# Designing a minibinder for the TMED1 GOLD domain

Target, the GOLD domain of transmembrane emp24 domain-containing protein 1 (TMED1) from Pongo abelii: KQCFYQSAPANASLETEYQVIGGAGLDVDFTLESPQGVLLVSESRKADGVHTVEPTEAGDYKLCFDNSFSTISEKLVFFELIF

Starting minibinder, 94 residues: QLYLENENGLRNLTPKYDEDEDDEDYVNIDIPYVRVDSGEAGTFYYRARRKDLSLEIVKKAFRKAYKKYNINVSEEIIEKLARRRLRYFRRKYQ

Here is the predicted structure of the unmutated complex.
Amino acid sequence: KQCFYQSAPANASLETEYQVIGGAGLDVDFTLESPQGVLLVSESRKADGVHTVEPTEAGDYKLCFDNSFSTISEKLVFFELIF
Amino acid sequence: QLYLENENGLRNLTPKYDEDEDDEDYVNIDIPYVRVDSGEAGTFYYRARRKDLSLEIVKKAFRKAYKKYNINVSEEIIEKLARRRLRYFRRKYQ
Repeated sequence: KQCFYQSAPANASLETEYQVIGGAGLDVDFTLESPQGVLLVSESRKADGVHTVEPTEAGDYKLCFDNSFSTISEKLVFFELIF
Repeated sequence: QLYLENENGLRNLTPKYDEDEDDEDYVNIDIPYVRVDSGEAGTFYYRARRKDLSLEIVKKAFRKAYKKYNINVSEEIIEKLARRRLRYFRRKYQ
């Protein structure tokens, strides 16, 4: 499981995109949490996703990719954050 | 600011652009990746002329990145990613 923190200003628009690019099944678990710890997105065994948070709260958004469900291969992910 | 948290602590992954680029005739095509289990992450940077920006140029950037990192990525996924990035660039440089 690998987590990323993206700082954001208040009242902005944050678009998140991820795409699994390698690994058996081409899937991953994804979560997005607000700076206040609110779970905004929870996706299980998905190949990709695009999510927009608007308006943002000021602080650090937490994005996590989790491959704990797999015992076969490592997963490789492309992801991008856009304001 | 973008940070990766893993067993080795926090790592700053905030993109750094060449600020000496005073010519708006160029774009930077940055291609990040992360290995979910090990936490290995990197970004490949590819620079192209804005007027030459095309689906094929963006696809070429993705192919070069994944070849450098020894990642076998299907052409279908490469085209999907390249089309999304090209759409972003055209929105930005309209």

The site is made mostly of β-strands. Binder strand 1 pairs with target C3 to S7, while binder strand 3 and the following loop run along target E74 to F79. Two binder helices cover a sheet face bearing hydrophobic target I21 and F78 and acidic target E17, D48 and E80.

All structures and effects on binding here come from a model's assessment of the interface, not from measurement. Edits are always in the binder, and target residues are marked as such.

## The paired strands and helix 2

What does Q1G+L4F do? Binder Q1 makes backbone hydrogen bonds to target Q6 and S7, and L4 in strand 1 rests against target F4.

Result: The pair is predicted to be tolerated, without gain, so the starting design stays. Glycine keeps the backbone bonds, which need no side chain, and phenylalanine still meets target F4.

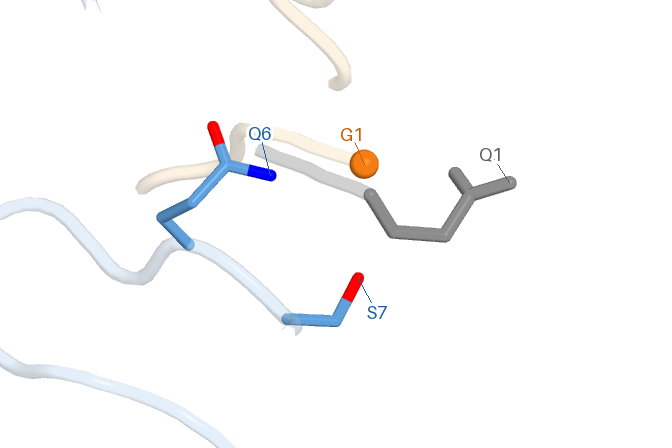
Q1G beside target Q6 and S7, with the old side chain gray, the new one orange and target residues blue. In every panel, a dashed line is a polar contact in that particular model; the discussion ignores those that don't recur across predictions.

How does I77T+K80Q fare in helix 2? Both original residues touch target Q19, and binder K80 also hydrogen-bonds to it and forms a salt bridge with target D48.

Result: Predicted binding is weaker, and the mutant is dropped. Neither new residue holds a steady contact, probably because threonine is too short and glutamine lacks the charge to pair with an acid.

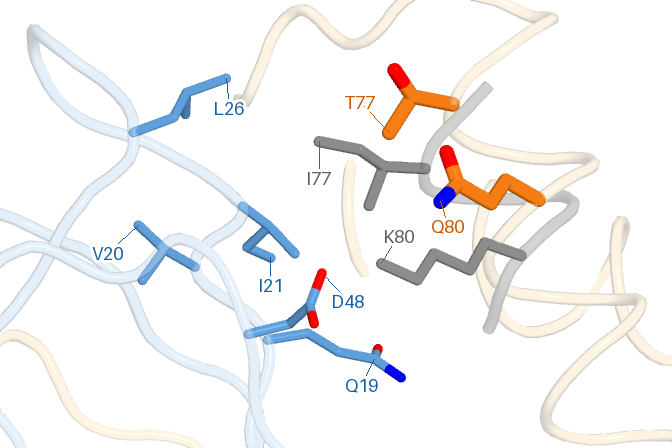
I77T+K80Q near target Q19, I21 and D48.

What happens with R35K+R85K? Binder R35 in strand 3 lies against target E74 and L76, pairing with the acid, while R85 in helix 2 bridges to target E80.

Result: Predicted binding hardly changes, and neither edit is kept. Binder K85 preserves its salt bridge, suggesting that either positive side chain can serve. Binder K35 touches the same neighbours but loses its bridge.

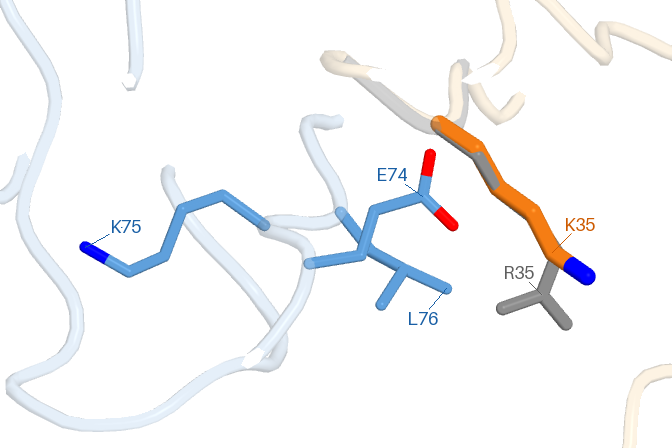
R35K beside target E74, K75 and L76.

What follows from L2T+V36L? Binder L2 in strand 1 touches target Q6 and F79. Binder V36, in the loop after strand 3, nestles among target F65, D66, N67, K75 and V77.

Result: A slight predicted loss leaves the starting design in place. Threonine hydrogen-bonds to target Q6 but gives up F79, and leucine trades target D66 for Q2. Reduced hydrophobic contact in strand 1 may contribute.

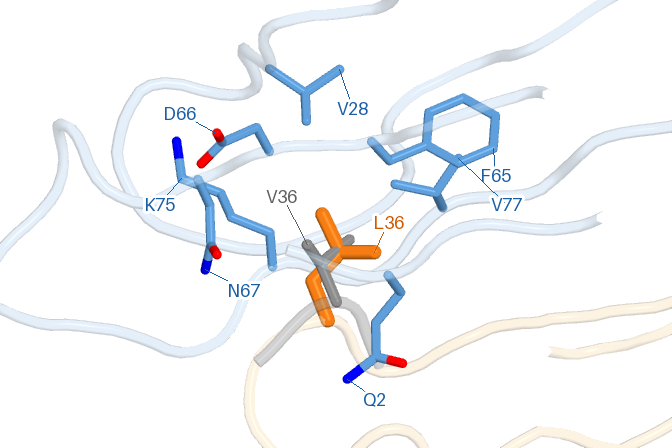
V36L among target Q2, F65, N67, K75 and V77.

What about E5L+V36I+R85H? Binder E5 in strand 1 touches and hydrogen-bonds to target Y5, binder V36 sits by target F65, and binder R85 pairs with target E80.

Result: This mutant is less likely to bind, by the model, and is set aside. Leucine loses the hydrogen bond to target Y5, isoleucine loses target D66, and histidine reduces the salt bridge to a hydrogen bond. Weaker polar pairing is a plausible cause.

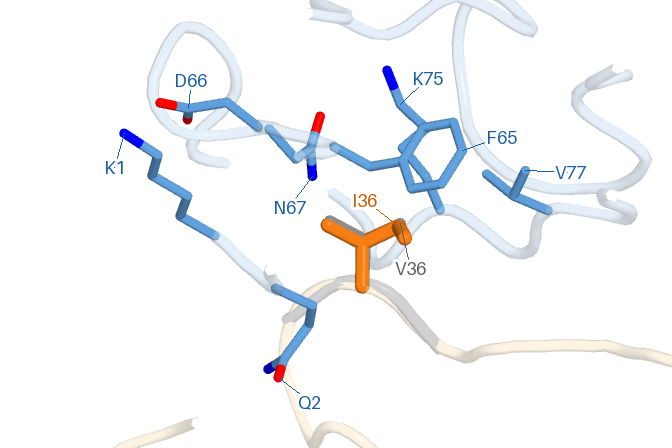
V36I among target F65, D66, N67, K75 and V77.

How does strand 3 respond to P32V+R35K? Binder P32 leans on target F78, and binder R35 contacts target E74 and L76.

Result: The edits are expected to be neutral and are not retained. Valine touches target F79 and bonds to its backbone, while lysine keeps only a contact with target E74. Binder V34 loses side-chain contacts, so gains and losses may cancel.

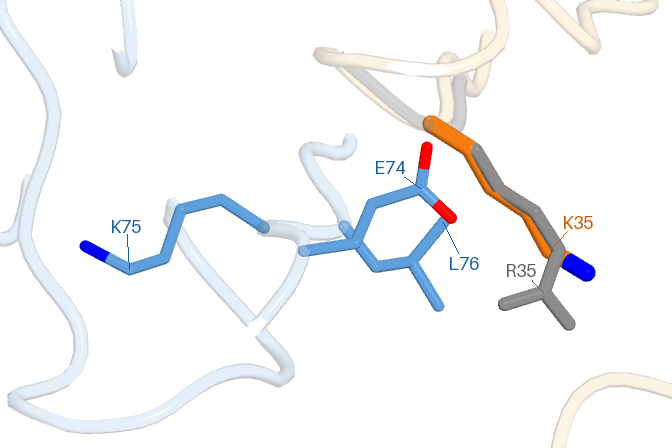
R35K next to target E74, K75 and L76.

What is the effect of L2I+D37K? Binder L2 meets target Q6 and F79. Binder loop residue D37 hydrogen-bonds to target N67 and the K75 backbone, close to the like charge of target E74.

Result: Predicted binding is about level, so the starting design remains. Isoleucine reaches target F4, F79 and L81. Lysine removes the like-charge pairing but forms no salt bridge, and losing aspartate's hydrogen bonds may offset that relief.

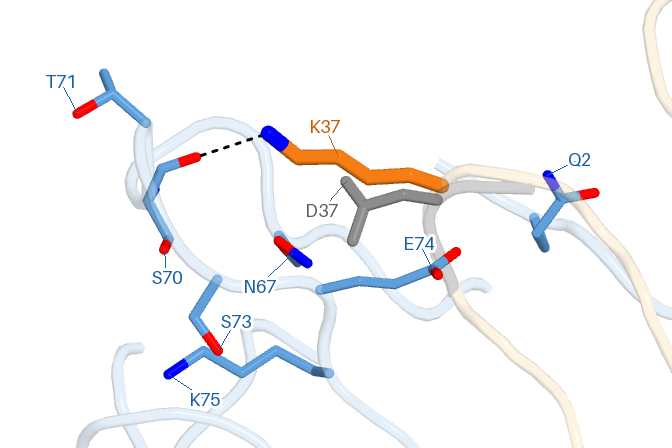
D37K near target Q2, N67, S70 and E74.

What comes of Q1Y+Y3F+L10Y? Binder Q1 and Y3 pair through their backbones with target S7 and Y5, and L10 in binder strand 2 only grazes target Y5.

Result: The combination is expected to hurt and is discarded. Binder Y1 adds contacts with target S7 and D60, and binder Y10 settles against target Y5. These gains do not explain the outcome, though elsewhere the salt bridge to target E74 disappears.

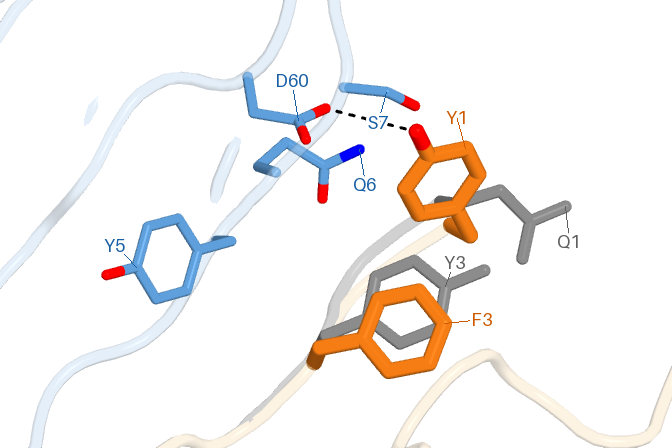
Q1Y+Y3F beside target Y5, Q6, S7 and D60.

## Strand 3 and the adjoining loop

How does the loop take V36S+D37E? Binder V36 fills the space by target F65 and V77, and binder D37 sits against target N67 and E74.

Result: The pair is predicted to be damaging and goes no further. Serine contacts only target K75, while glutamate still hydrogen-bonds to target N67. Lost hydrophobic contact, a longer acid beside target E74, or the two together could be responsible.

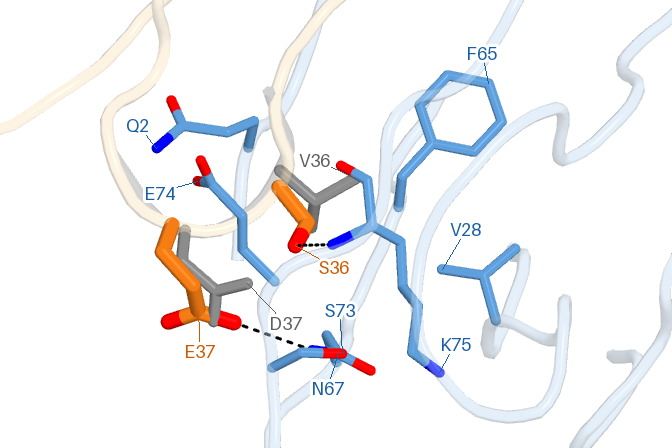
V36S+D37E among target F65, N67, E74 and K75.

What does P32G+Y33W do in strand 3? Binder P32 rests on target F78, while binder Y33 scarcely reaches target V77.

Result: Predicted binding is stronger, and this becomes the best design so far. Glycine makes a backbone hydrogen bond with target F79, and tryptophan brushes target L76 through F79. The strand may settle more easily, but the P32V mutant makes that bond without a gain, so the bond alone is no explanation.

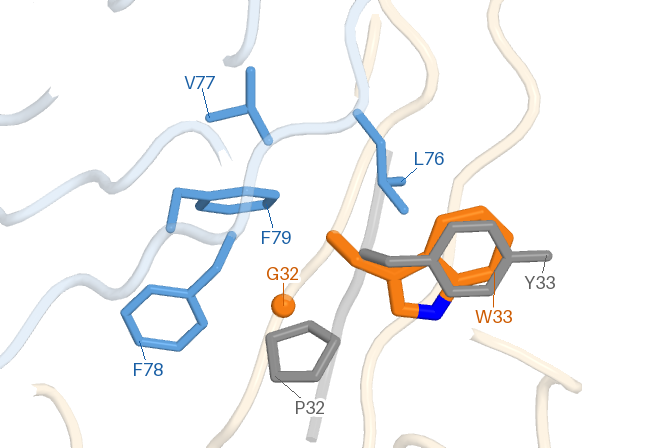
P32G+Y33W along target L76, V77, F78 and F79.

## The helices and the sheet face

What happens when V73M+K92Y is added? Binder V73, in the loop between the helices, touches target I21, and K92 in helix 2 has only a faint contact with target F83.

Result: It is a predicted loss, and both edits are left behind. Methionine extends to target F78 and tyrosine hydrogen-bonds to target E15. Binder Y66 loses target I21, however, so the longer methionine may crowd its neighbours.

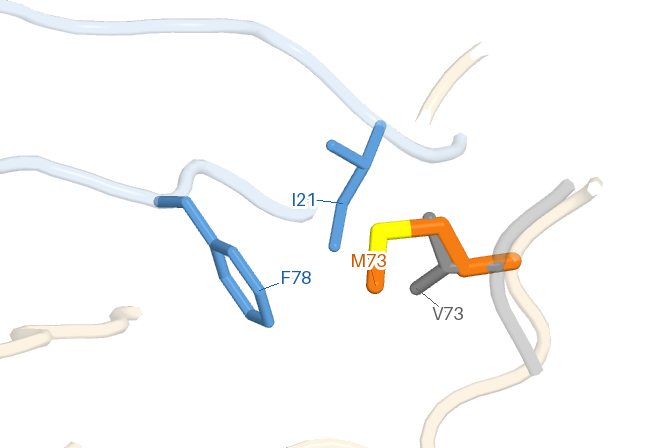
V73M beside target I21 and F78.

How does T43I+I71F+Y88R fare? Binder T43 in strand 4 has no steady target contact, and binder loop residue I71 touches target L76. Y88 in helix 2 rests on target I82 and hydrogen-bonds to the target F83 backbone.

Result: The trio is expected to help slightly and is carried forward. Arginine keeps target I82 and forms salt bridges with target E15, E17 and E80. Phenylalanine stays on target L76, and isoleucine makes no steady contact. Charge matching is the likeliest reason, although no mutant isolates it.

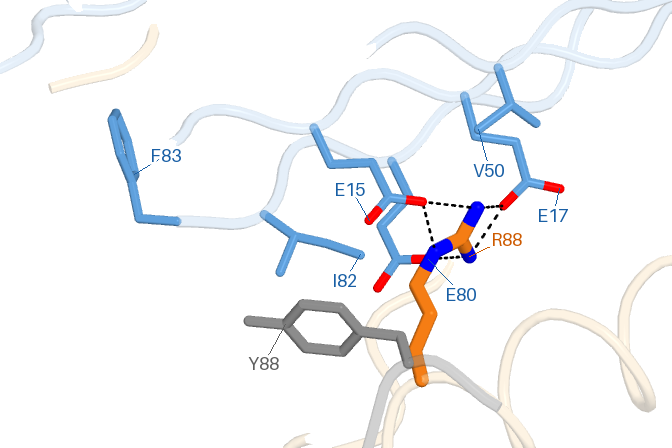
Y88R among target E15, E17, E80 and I82.

## Around target E74 and F78

What about R35K+S38K? In the best design so far, binder R35 touches target E74, and binder loop residue S38 hydrogen-bonds to the same acid.

Result: By the model, binding is slightly less likely, and the pair is not adopted. Binder K38 gains a salt bridge to target E74, but binder K35 is left with only glancing contacts, which may outweigh it.

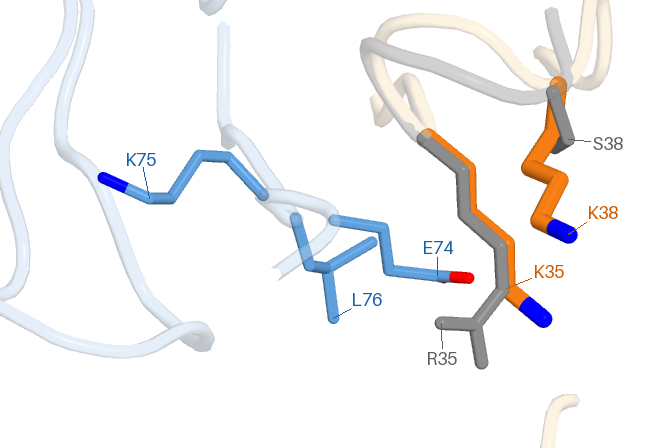
R35K+S38K near target E74, K75 and L76.

What follows from R35K+L81I? Binder R35 lies against target E74, and L81 in binder helix 2 covers target Q19 and F78.

Result: Predicted binding weakens, so the edits are dropped. Both new residues keep the same partners, leaving no clear explanation in their contacts.

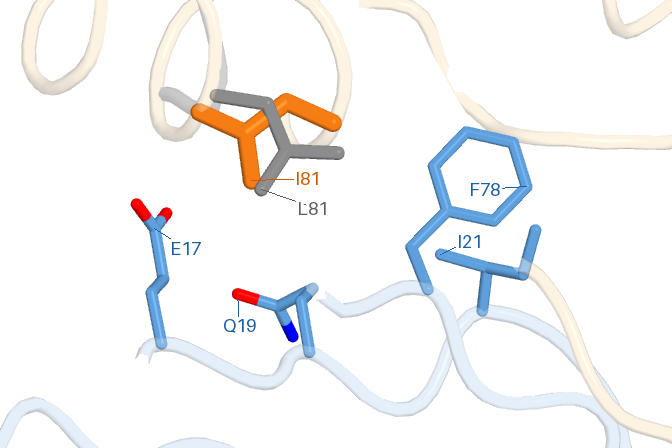
L81I among target E17, Q19, I21 and F78.

What is the effect of D18E+R35K? Binder D18 lies in a loop with no lasting target contact, while binder R35 touches target E74.

Result: This mutant is predicted to be damaging and is rejected. Contacts at the edited positions are unchanged. Others vanish, including a salt bridge from binder R91 to target E15, so the effect may be indirect.

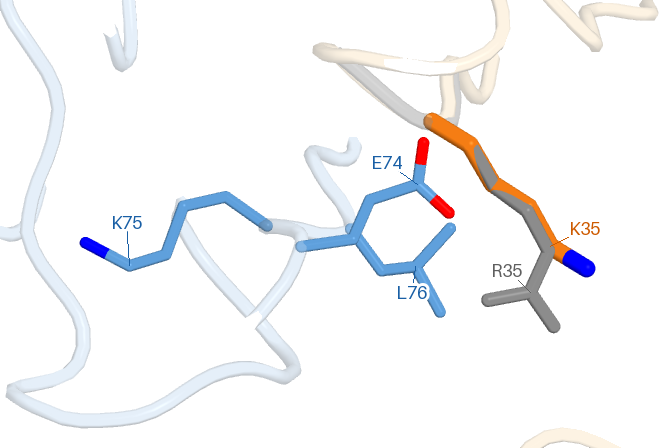
R35K alongside target E74, K75 and L76.

What comes of S38K+Y66F+L81I? Binder S38 hydrogen-bonds to target E74, Y66 in helix 1 touches target I21, and binder L81 covers target Q19 and F78.

Result: The set is predicted to be tolerated but does not replace the best design so far. Lysine bridges to target E74, and the other two keep their partners. This suggests that the tyrosine hydroxyl is dispensable and that L81I need not be costly.

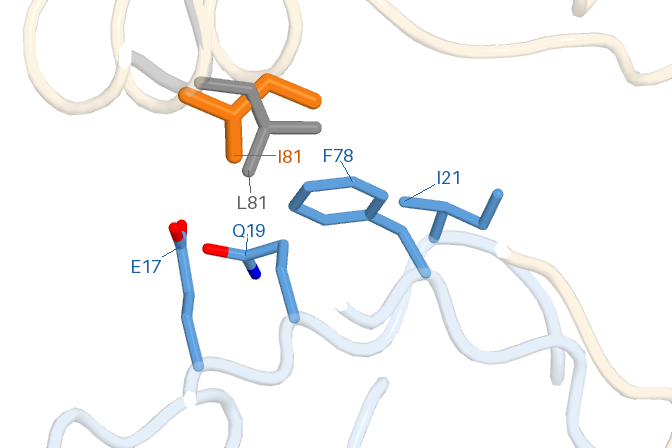
L81I facing target Q19, I21 and F78.

## The strand edge and target F65

How does strand 3 take G32W+V34L? Binder G32 pairs with the target F79 backbone. Binder V34 pairs with target V77 and touches target Q2, F4, F65 and F79.

Result: Little changes in predicted binding, and neither edit is kept. Both backbone bonds survive, leucine holds the same neighbours, and tryptophan adds contact with target F79. There seems to be room for bulk here, but little reward.

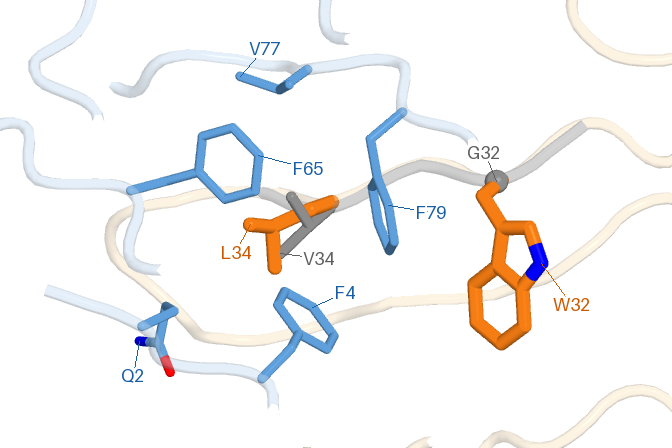
G32W+V34L near target F4, F65, V77 and F79.

What does V36S+S38N do in the loop? Binder V36 touches target F65, D66, N67, K75 and V77, and binder S38 bonds to target E74 through both backbone and side chain.

Result: A slight predicted gain carries both edits forward. Serine gives up target F65, D66 and V77 but adds a hydrogen bond to the target K75 backbone, while asparagine keeps only its backbone bond. Since V36S accompanies a predicted loss with D37E in the starting design, its value probably depends on its surroundings.

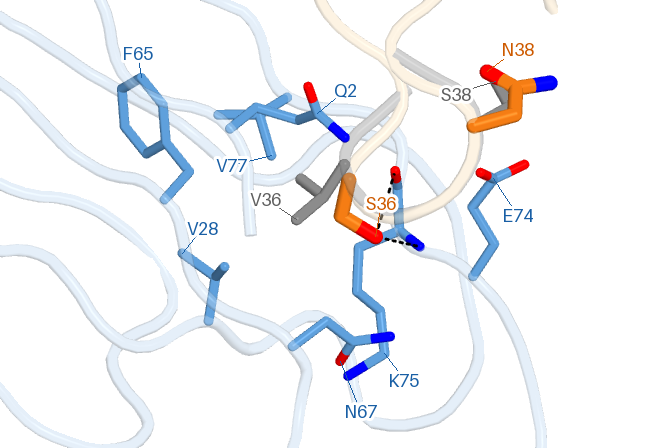
V36S+S38N among target Q2, F65, N67, E74 and K75.

## The whole interface

The best design overall carries P32G+Y33W+V36S+S38N+T43I+I71F+Y88R. By the model it is far more likely to bind than the start, and its interface is predicted with confidence.

Final design: QLYLENENGLRNLTPKYDEDEDDEDYVNIDIGWVRSDNGEAGIFYYRARRKDLSLEIVKKAFRKAYKKYNFNVSEEIIEKLARRRLRRFRRKYQ

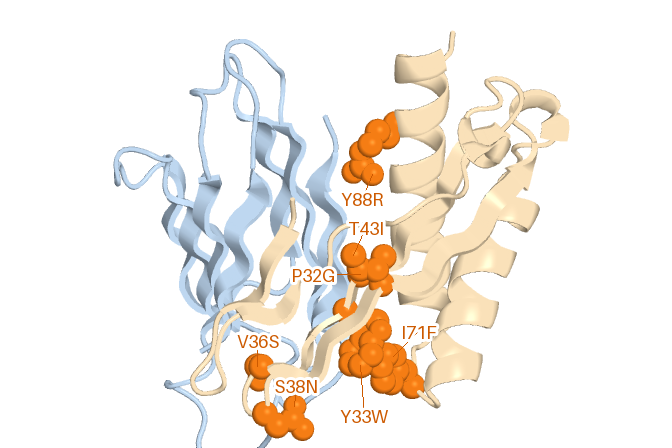
The final complex, with the target pale blue, the binder pale orange and side chains that differ from the start as orange spheres.

The predictions favor backbone pairing along two target stretches: binder positions 1, 3 and 5 with target S7, Y5 and C3, and binder positions 32, 34 and 36 with target F79, V77 and K75. Glycine at 32 with tryptophan at 33 is favored as a pair, and position 36 can be small and polar in a suitable loop.

Hydrophobic binder side chains support this pairing: positions 2, 4, 13 and 34 around target F4, 62 and 81 on target F78, 71 on target L76, and 66, 73 and 77 on target I21. On helix 2, the predictions favor long, positive side chains at 80, 84, 85, 88 and 91, facing target E15, E17, D48 and E80.

They argue against removing hydrophobic contact and charge from that helix together, and against loading the binder's N-terminal strands with aromatics merely to add contacts. Arginine is the safer choice at binder position 35: lysine is never tried alone, but no mutant containing it brings a predicted gain.